The target was a methyl-accepting chemotaxis protein from Acidobacteriota.

Target sequence: MLLTFSASAQTRTRRTSAPQKRRTTSKQSSRLDATRFNAQRLEIAGLSKDLTRFLYLYGRLSKDLELTGAQAESADAANKTKSGLVDSVHAMRDRLDQLESHFRFAQGLEHQYQMLQGVSGRADEAAQSVSSNQYDRAGRILLDIATQLTDVLLEMQ

Starting minibinder sequence: VFFFLESAGASEEEEMEELILSVLLSFLAQLINPDGSTKSRKKIQEEFKRMLQEFFEWRARQR

A model of the two together, with the target as the first chain:
């Protein structure tokens, strides 16, 4: 025993278990998939919450822009507000693009990715609509994005 | 909920909007952290969708 010896044979046994890469990978991959599933569920949930809060703010600010957008004396203030809304929609688009990417490369989320596809492109359309003073159209697109996110959430029990 | 939106005055309008947002966020919280069946979550999602759309239609009618 002092014969450190037999450690080699046990090492061979451990080495026979070393091809566990396939089994360990399969088992560990399943745990990693579950962990990633939960991470993406929390991410889309957080984004849904933030988008819902943005829609509240958007509804108020876009209404103000519609009511004052033709007034010459307030043009600079209206343009700054409009630019801020466009920037905010672009920031949301960037987060949605990240979300699409995270879902695209997460194993086990192929169906949910199919449901999510194109959401960042729709956000870009919303930003273009704000830039063109089509505030109701942009608001409707953002609303559709929010409901699309909850459709995905429903499939992620 | 639909009738809430139409009865509000100016300052009450802002209180109503904050209440609606609070309810929408409450629906999302229930959807995110379900404590019921899949049928219950689908019902909560449908209520969220409906209330969100009603909010935007109400906003469009404000002059």
């Amino acid at each position: 025993m002092l014969l450190t010896f037999s450690a080699s044979a046990q090492t061979r046994t451990r080495r026979t278990s070393a091809p566990q890469k396939r089994r360990t990978t399969s088992k560990q991959s399943s745990r990693l998939d579950a962990t990633r599933f939960n991470a993406q569920r929390l991410e889309i949930a957080g984004l849904s919450k933030d988008l819902t809060r943005f829609l509240y703010l958007y509804g108020r600010l876009s209404k103000d822009l519609e009511l004052t957008g033709a007034q010459a004396e307030s043009a600079d203030a209206a343009n700054k507000t409009k630019s801020g809304l466009v920037d905010s929609v672009h920031a949301m688009r960037d987060r949605l693009d990240q979300l699409e990417s995270h879902f695209r490369f997460a194993q086990g989320l192929e169906h949910q990715y199919q449901m999510l596809q194109g959401v960042s492109g729709r956000a870009d359309e919303a930003a273009q609509s704000v830039s063109s003073n089509q505030y109701d159209r942009a608001g409707r697109i953002l609303l559709d994005i929010a409901t699309q996110l909850t459709d995905v959430l429903l499939e992620m029990q | 909920v639909f009738f809430f939106l139409e009865s509000a005055g100016a300052s009450e309008e802002e209180e109503m909007e904050e209440l609606i947002l609070s309810v929408l966020l409450s629906f999302l919280a229930q959807l995110i952290n379900p404590d019921g069946s899949t049928k219950s979550r689908k019902k909560i999602q449908e209520e969220f969708k409906r209330m969100l759309q009603e909010f935007f239609e109400w906003r469009a009618r404000q002059r």

All structures and effects described here were computed, and none was measured experimentally.

The first variant introduced E18R and L21F into the starting binder, the initial reference. Binder Glu18 grazed target Tyr56, while Leu21 rested against target Thr52 and Tyr56. Predicted affinity fell, and the complex could not be modelled reliably. Phenylalanine may have crowded the leucine's site, or arginine may have been unwelcome near a basic surface.

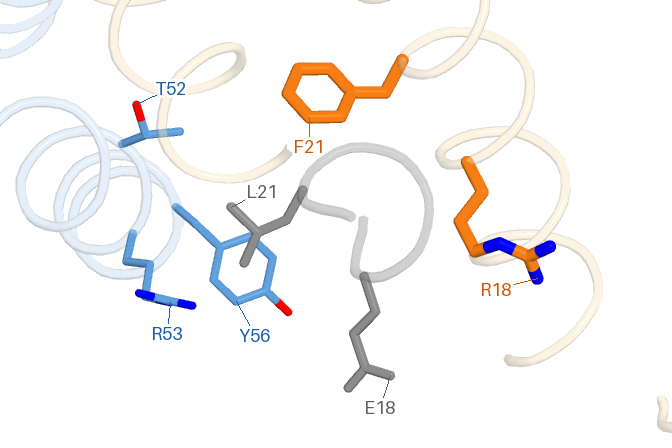
L21F and E18R laid onto the reference pose, with old side chains gray, new ones orange and target Thr52, Arg53 and Tyr56 blue. Dashes in these pictures mark polar contacts in a single prediction; only those that persist from model to model count as bonds in the text.

L31W and T38M were tested next. Binder Leu31 lay against target Thr150 and Leu153, whereas Thr38 had no stable partner. The pair was predicted to weaken binding and was discarded. No dependable structure emerged, although the bulk of tryptophan at an occupied site was a plausible cause.

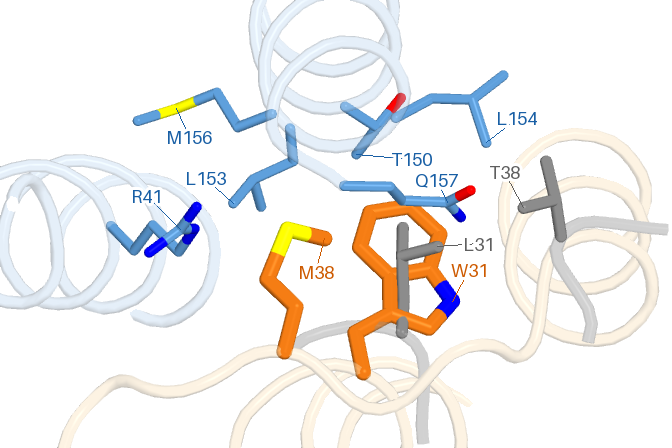
L31W and T38M, with target Arg41, Thr150, Leu153, Leu154 and Gln157.

E17K and E57P replaced two binder glutamates. Glu17 touched target Tyr56 and formed a salt bridge with target Arg60, and Glu57 only brushed target Arg140. These substitutions were expected to reduce affinity, and the binder's placement became uncertain. Lysine may have repelled target Arg60, or proline may have distorted the binder's third helix.

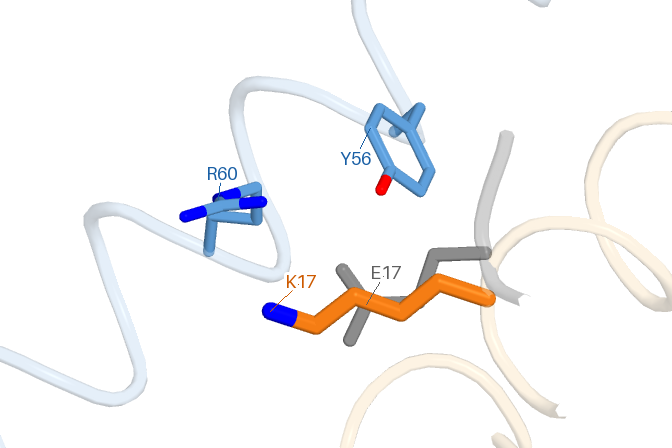
E17K, with target Tyr56 and Arg60.

F48Y added a hydroxyl group to binder Phe48, a third-helix residue lying against target Thr150. Predicted affinity rose, and the variant became the reference. Tyr48 kept that contact and gained a hydrogen bond to target Thr52. The benefit probably came from giving a threonine hydroxyl a polar partner without sacrificing the ring's packing.

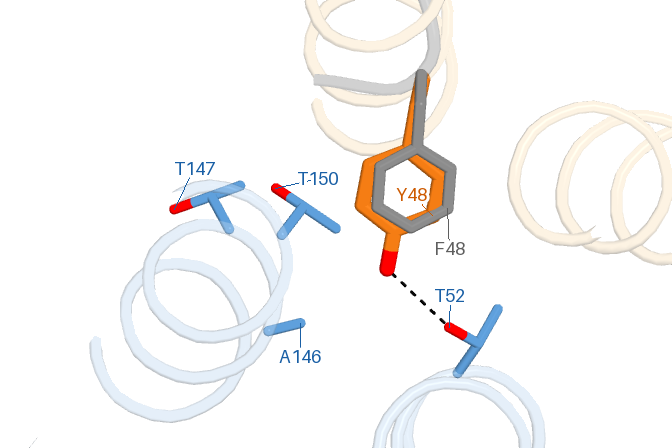
F48Y, with target Thr52, Ala146, Thr147 and Thr150.

On this background, M51L was combined with R59Q. Binder Met51 made no persistent target contact, while Arg59 lay over target Gly59 and hydrogen-bonded to target Ser62. The combination was predicted to strengthen binding and was carried forward. Gln59 stayed against the glycine and bonded to the backbone of target Tyr56, while Leu51 remained outside the interface. A neutral amide may have suited the neighbourhood of target Arg60 and Lys63 better than arginine, though an indirect effect of M51L could not be excluded.

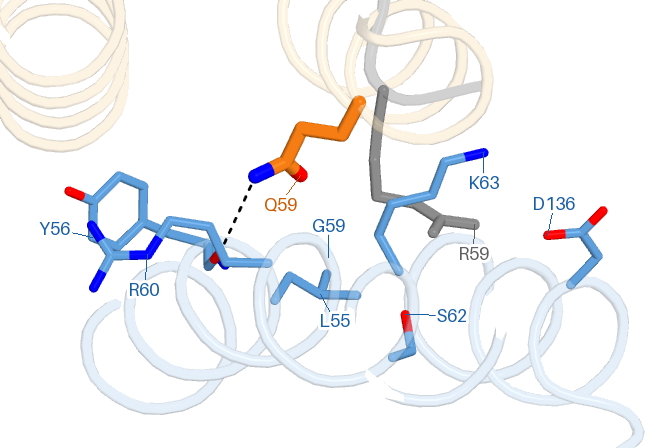
R59Q, with target Tyr56, Gly59, Arg60, Ser62 and Lys63.

L25V and F56N altered two hydrophobic binder residues. Leu25 contacted target Lys49, Thr52 and Arg53, and Phe56 covered target Gly139, Arg140 and Leu143. Predicted affinity fell sharply, leaving no trustworthy model of the complex. Both replacements were smaller and asparagine was also polar, so lost nonpolar packing was a likely cause, but their separate effects were unknown.

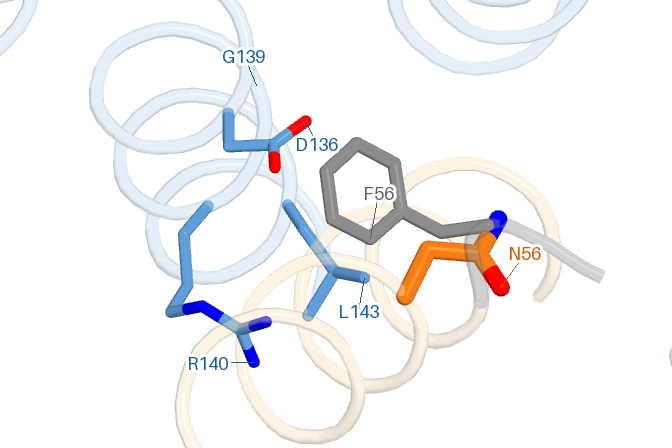
F56N laid onto the reference pose, with target Asp136, Gly139, Arg140 and Leu143.

The adjacent substitutions L52F and Q53I followed. Binder Leu52 sat against target Leu55 and Leu143, while Gln53 made only glancing contact with target Arg140 and Leu143. This variant was expected to reduce affinity greatly, and its binding geometry was unresolved. The phenyl ring may have been too large for the site, or β-branched isoleucine may have fitted poorly beside it.

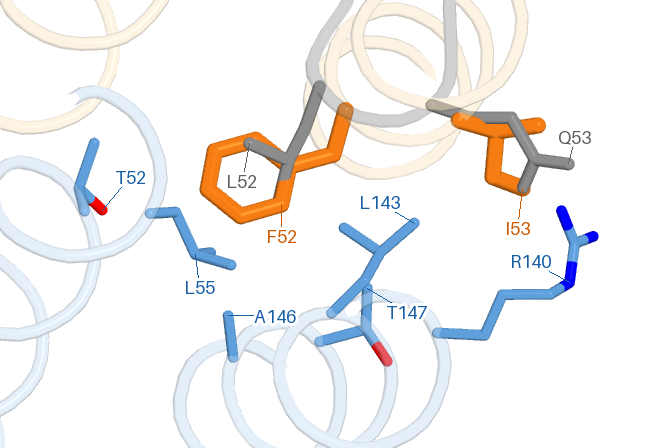
L52F and Q53I, with target Thr52, Leu55, Arg140 and Leu143.

E18Q was paired with K49E. Binder Glu18 lay at the fringe of target Tyr56. Lys49 rested on target Thr147 and, in the starting model, had also formed a salt bridge with target Asp151. Binding was predicted to weaken markedly. Without a reliable structure, repulsion between the new glutamate and that aspartate could only be inferred.

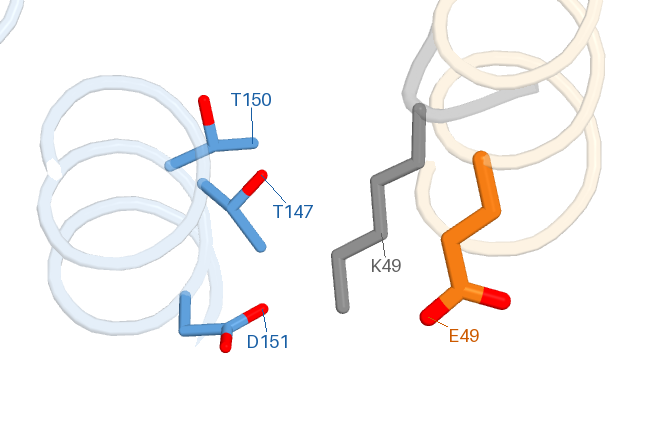
K49E, with target Thr147, Thr150 and Asp151.

The next variant carried R41K and F55L. Binder Arg41 hydrogen-bonded to the backbone of target Leu153 and touched target Leu154 and Gln157, while Phe55 contacted target Tyr56. Together the substitutions were expected to enhance affinity, and both entered the reference. Lys41 lay against target Gln157 and hydrogen-bonded to it, despite the nearby positive charge of target Arg41, whereas Leu55 had no lasting contact. Elsewhere, binder Leu31 gained a backbone hydrogen bond to target Gln157, and binder Gln62 reached target Lys63. These additions may have outweighed the lost contacts, but neither substitution could be credited alone.

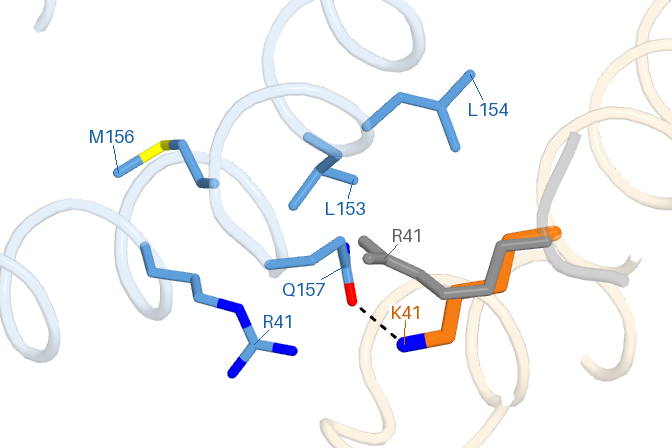
Binder R41K, with target Arg41, Leu153, Leu154 and Gln157.

I32A and A60T were then introduced. Binder Ile32 touched target Ala45 and made a backbone hydrogen bond to target Arg41, while Ala60 scarcely reached target Asp136. Predicted affinity rose, making this variant the reference. Ala32 kept the backbone bond but lost the packing, and Thr60 only skimmed target Gly59, Ser62, Lys63 and Asp136. Binder Glu14 and Glu17 also lost packing against target Arg60 and Tyr56, respectively. Binder Lys41 no longer sat close to target Arg41, which may have relieved repulsion, but the contacts otherwise did not explain the gain.

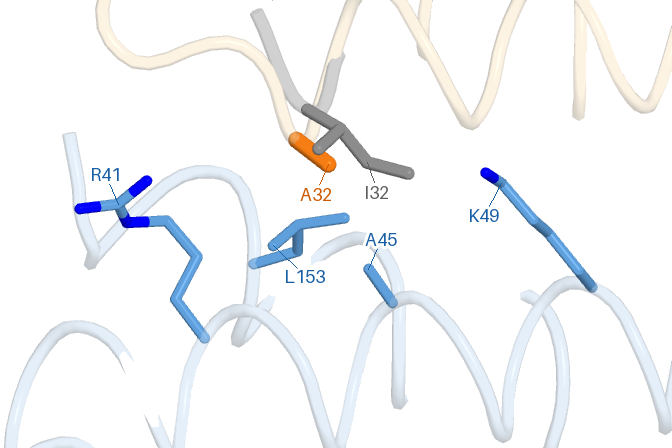
I32A, with target Arg41, Ala45, Lys49 and Leu153.

F56Y was examined alone, at a position where the binder's ring now contacted target Tyr58, Gly139, Arg140 and Leu143. Predicted affinity was essentially unchanged, so phenylalanine was retained. The tyrosine preserved this packing and hydrogen-bonded to the side chain and backbone of target Asp136, but binder Ala32 lost its bond to target Arg41. That loss, or the cost of desolvating the hydroxyl, may have offset the new bonds.

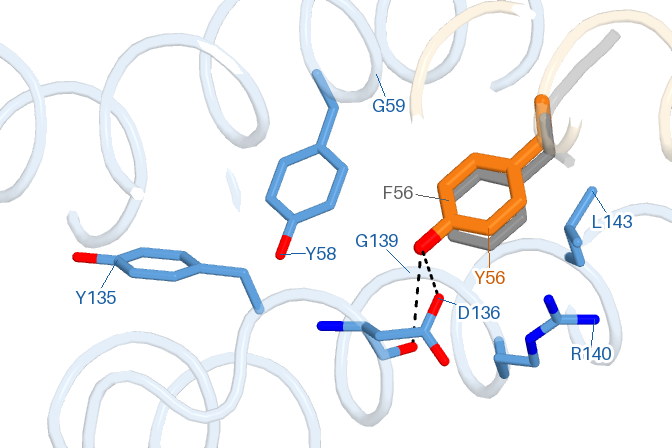
F56Y, with target Tyr58, Asp136, Gly139, Arg140 and Leu143.

F56Y was repeated with Q45A, which removed a binder glutamine that lay against target Thr150 and hydrogen-bonded to it and to target Asp151. No clear change in affinity was expected. The new tyrosine again bonded to target Asp136, Ala45 only grazed target Thr150 and Leu154, and several other contacts shifted. Since F56Y alone was neutral, the glutamine's bonds appeared dispensable in this setting.

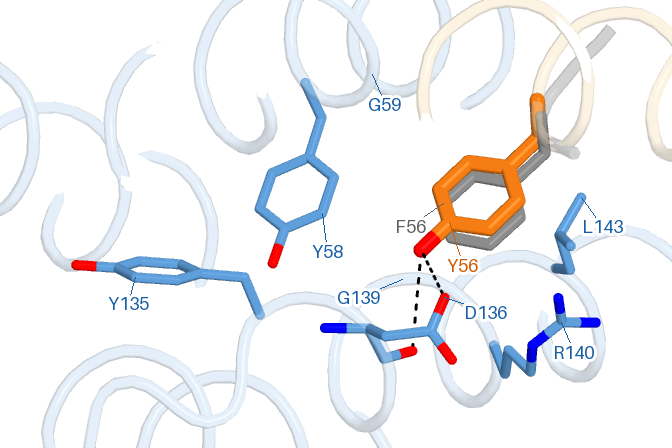
F56Y, with target Tyr58, Gly59, Asp136 and Leu143.

E18Q returned alongside Q59F. Binder Glu18 lightly touched target Tyr56 and Arg60, while Gln59 bonded to the backbone of target Tyr56 and covered target Gly59. Predicted affinity held steady, and the reference stood. Gln18 packed against and hydrogen-bonded to target Tyr56, and Phe59 spread over target Tyr56, Gly59 and Arg60, perhaps trading a hydrogen bond for comparable packing. The tolerance of E18Q here pointed to K49E as the likelier cause of the earlier large loss.

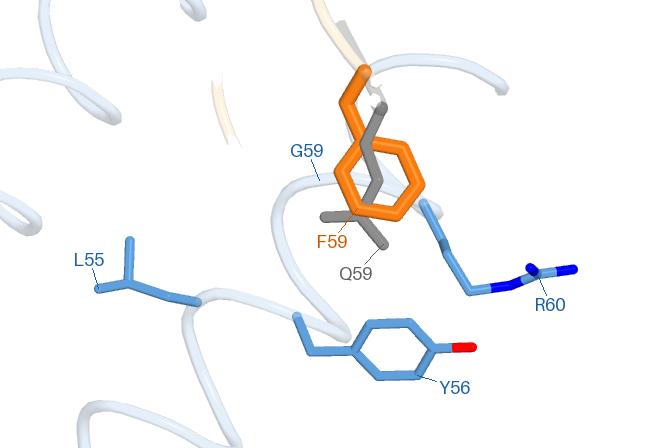
Q59F, with target Leu55, Tyr56, Gly59 and Arg60.

Another variant joined E17S to F56Y. Binder Glu17 by now made only marginal contact with target Tyr56 and Arg60, while Phe56 occupied its patch around target Gly139. Binding was predicted to be neither stronger nor weaker. Ser17 hydrogen-bonded to target Tyr56, and the binder's new tyrosine to target Asp136. Such bonds may merely have replaced bonds to water.

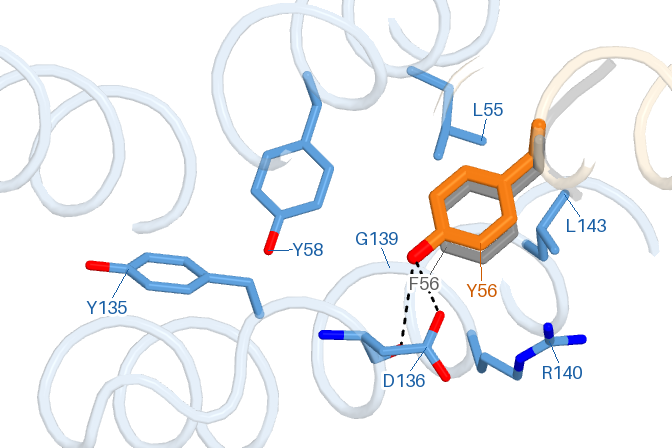
F56Y, with target Leu55, Tyr58, Asp136, Arg140 and Leu143.

T38G removed the side chain of binder Thr38, which brushed target Leu154. The substitution had little effect on predicted affinity. Gly38 made no consistent contact, suggesting that the threonine had contributed little.

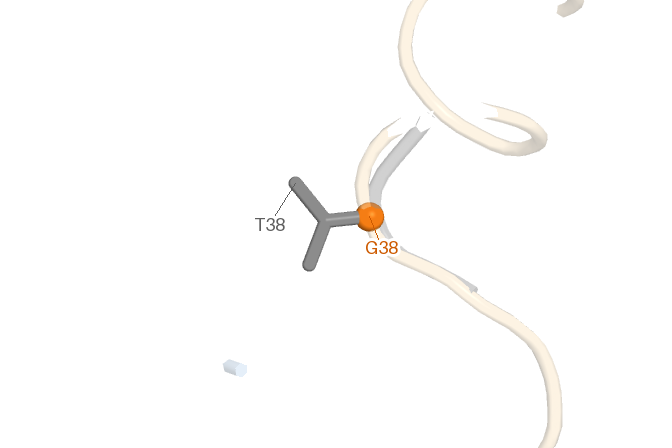
T38G, with no target residue near enough to be drawn.

R63P changed the binder's C-terminal arginine, a loop residue without a regular target partner. Expected affinity stayed about the same. Proline was likewise unengaged and, at the chain's end, presumably had no helix to disrupt.

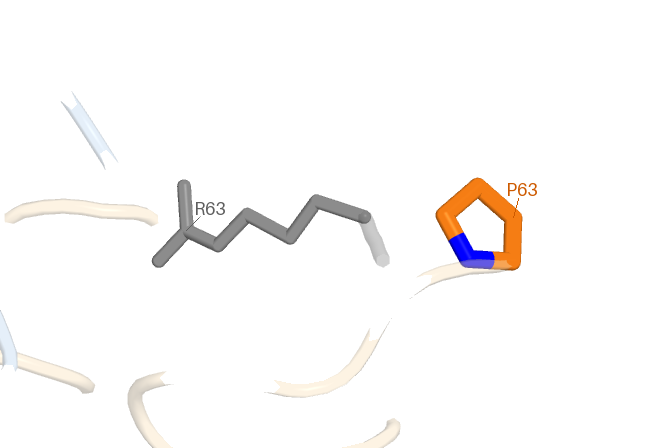
R63P, with the reference binder laid onto the new pose and no target residue within drawing range.

L52A shortened the binder leucine that contacted target Leu55 and Leu143. Predicted affinity remained close to that of the reference. Ala52 kept only a faint contact with target Leu143, while binder Glu14 regained packing against target Arg60. The site thus seemed to tolerate lost volume, consistent with crowding as a possible problem in the variant containing L52F.

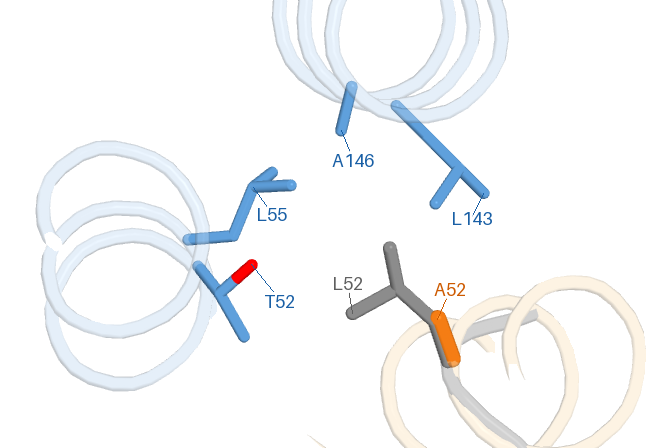
L52A, with target Thr52, Leu55, Leu143 and Ala146.

Q53T replaced binder Gln53, which lay at the edge of target Arg140 and Leu143. No appreciable shift in binding was predicted. Thr53 settled against target Leu143, apparently to little benefit. Its acceptance suggested that β-branching alone did not account for the result with L52F and Q53I.

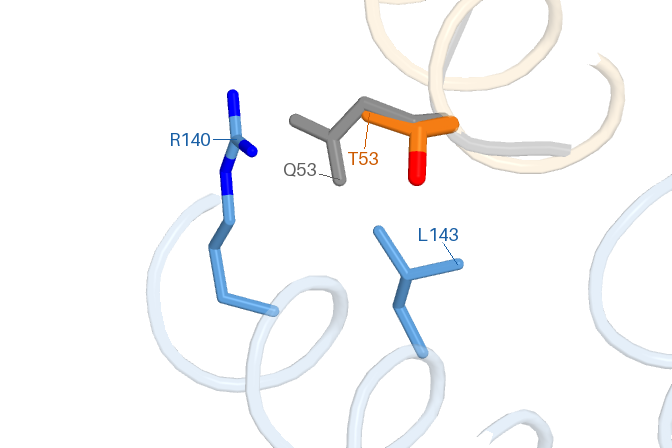
Q53T, with target Arg140 and Leu143.

L24Q and E57N altered binder Leu24, which touched target Thr52, and Glu57, which now formed a salt bridge with target Arg140. The pair was expected to leave affinity much as it was. Gln24 maintained the threonine contact, Asn57 hardly reached the arginine, and binder Ala32 lost its backbone bond to target Arg41. The salt bridge therefore seemed inessential.

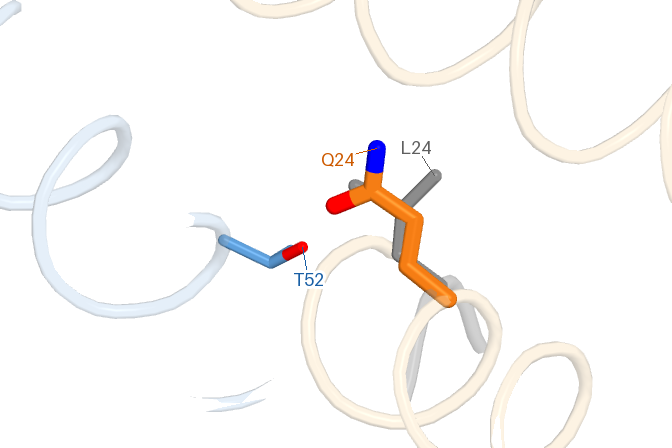
L24Q, with target Thr52.

The best design was the reference established by I32A and A60T, which also carried R41K, F48Y, M51L, F55L and R59Q. Its predicted affinity was far above that of the starting binder, and its interface was modelled with confidence.

Final sequence: VFFFLESAGASEEEEMEELILSVLLSFLAQLANPDGSTKSKKKIQEEYKRLLQELFEWQTRQR

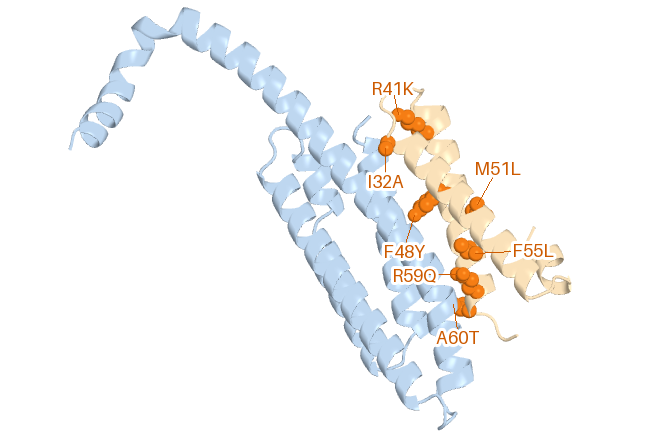
The final complex, with the target pale blue, the binder pale orange and side chains differing from the start as orange spheres.

Overall, the predictions favored a largely hydrophobic face on two binder helices. Leu21, Leu24, Leu25 and Leu28 covered the target helix from Ser48 to Tyr56, and Leu31 met target Thr150 and Leu153. Tyrosine at binder position 48, linking target Thr52 and Thr150, gave the only gain traced to a single substitution. Binder position 56 accepted either phenylalanine or tyrosine over target Gly139 and Leu143. Toward the ends of the interface, the favored binder had a small residue at 32, lysine at 41 beside target Gln157, and an uncharged residue at 59, although each arrived with a second substitution.

The predictions disfavored variants with large aromatics at binder positions 21, 31 or 52, smaller residues at 25 and 56 together, like charges facing target Arg60 or Asp151, or proline within the third helix. All of these cautions rested on paired substitutions. Binder positions 24, 38, 45, 53 and 63 tolerated some change, and additional hydrogen bonds did not by themselves ensure higher predicted affinity.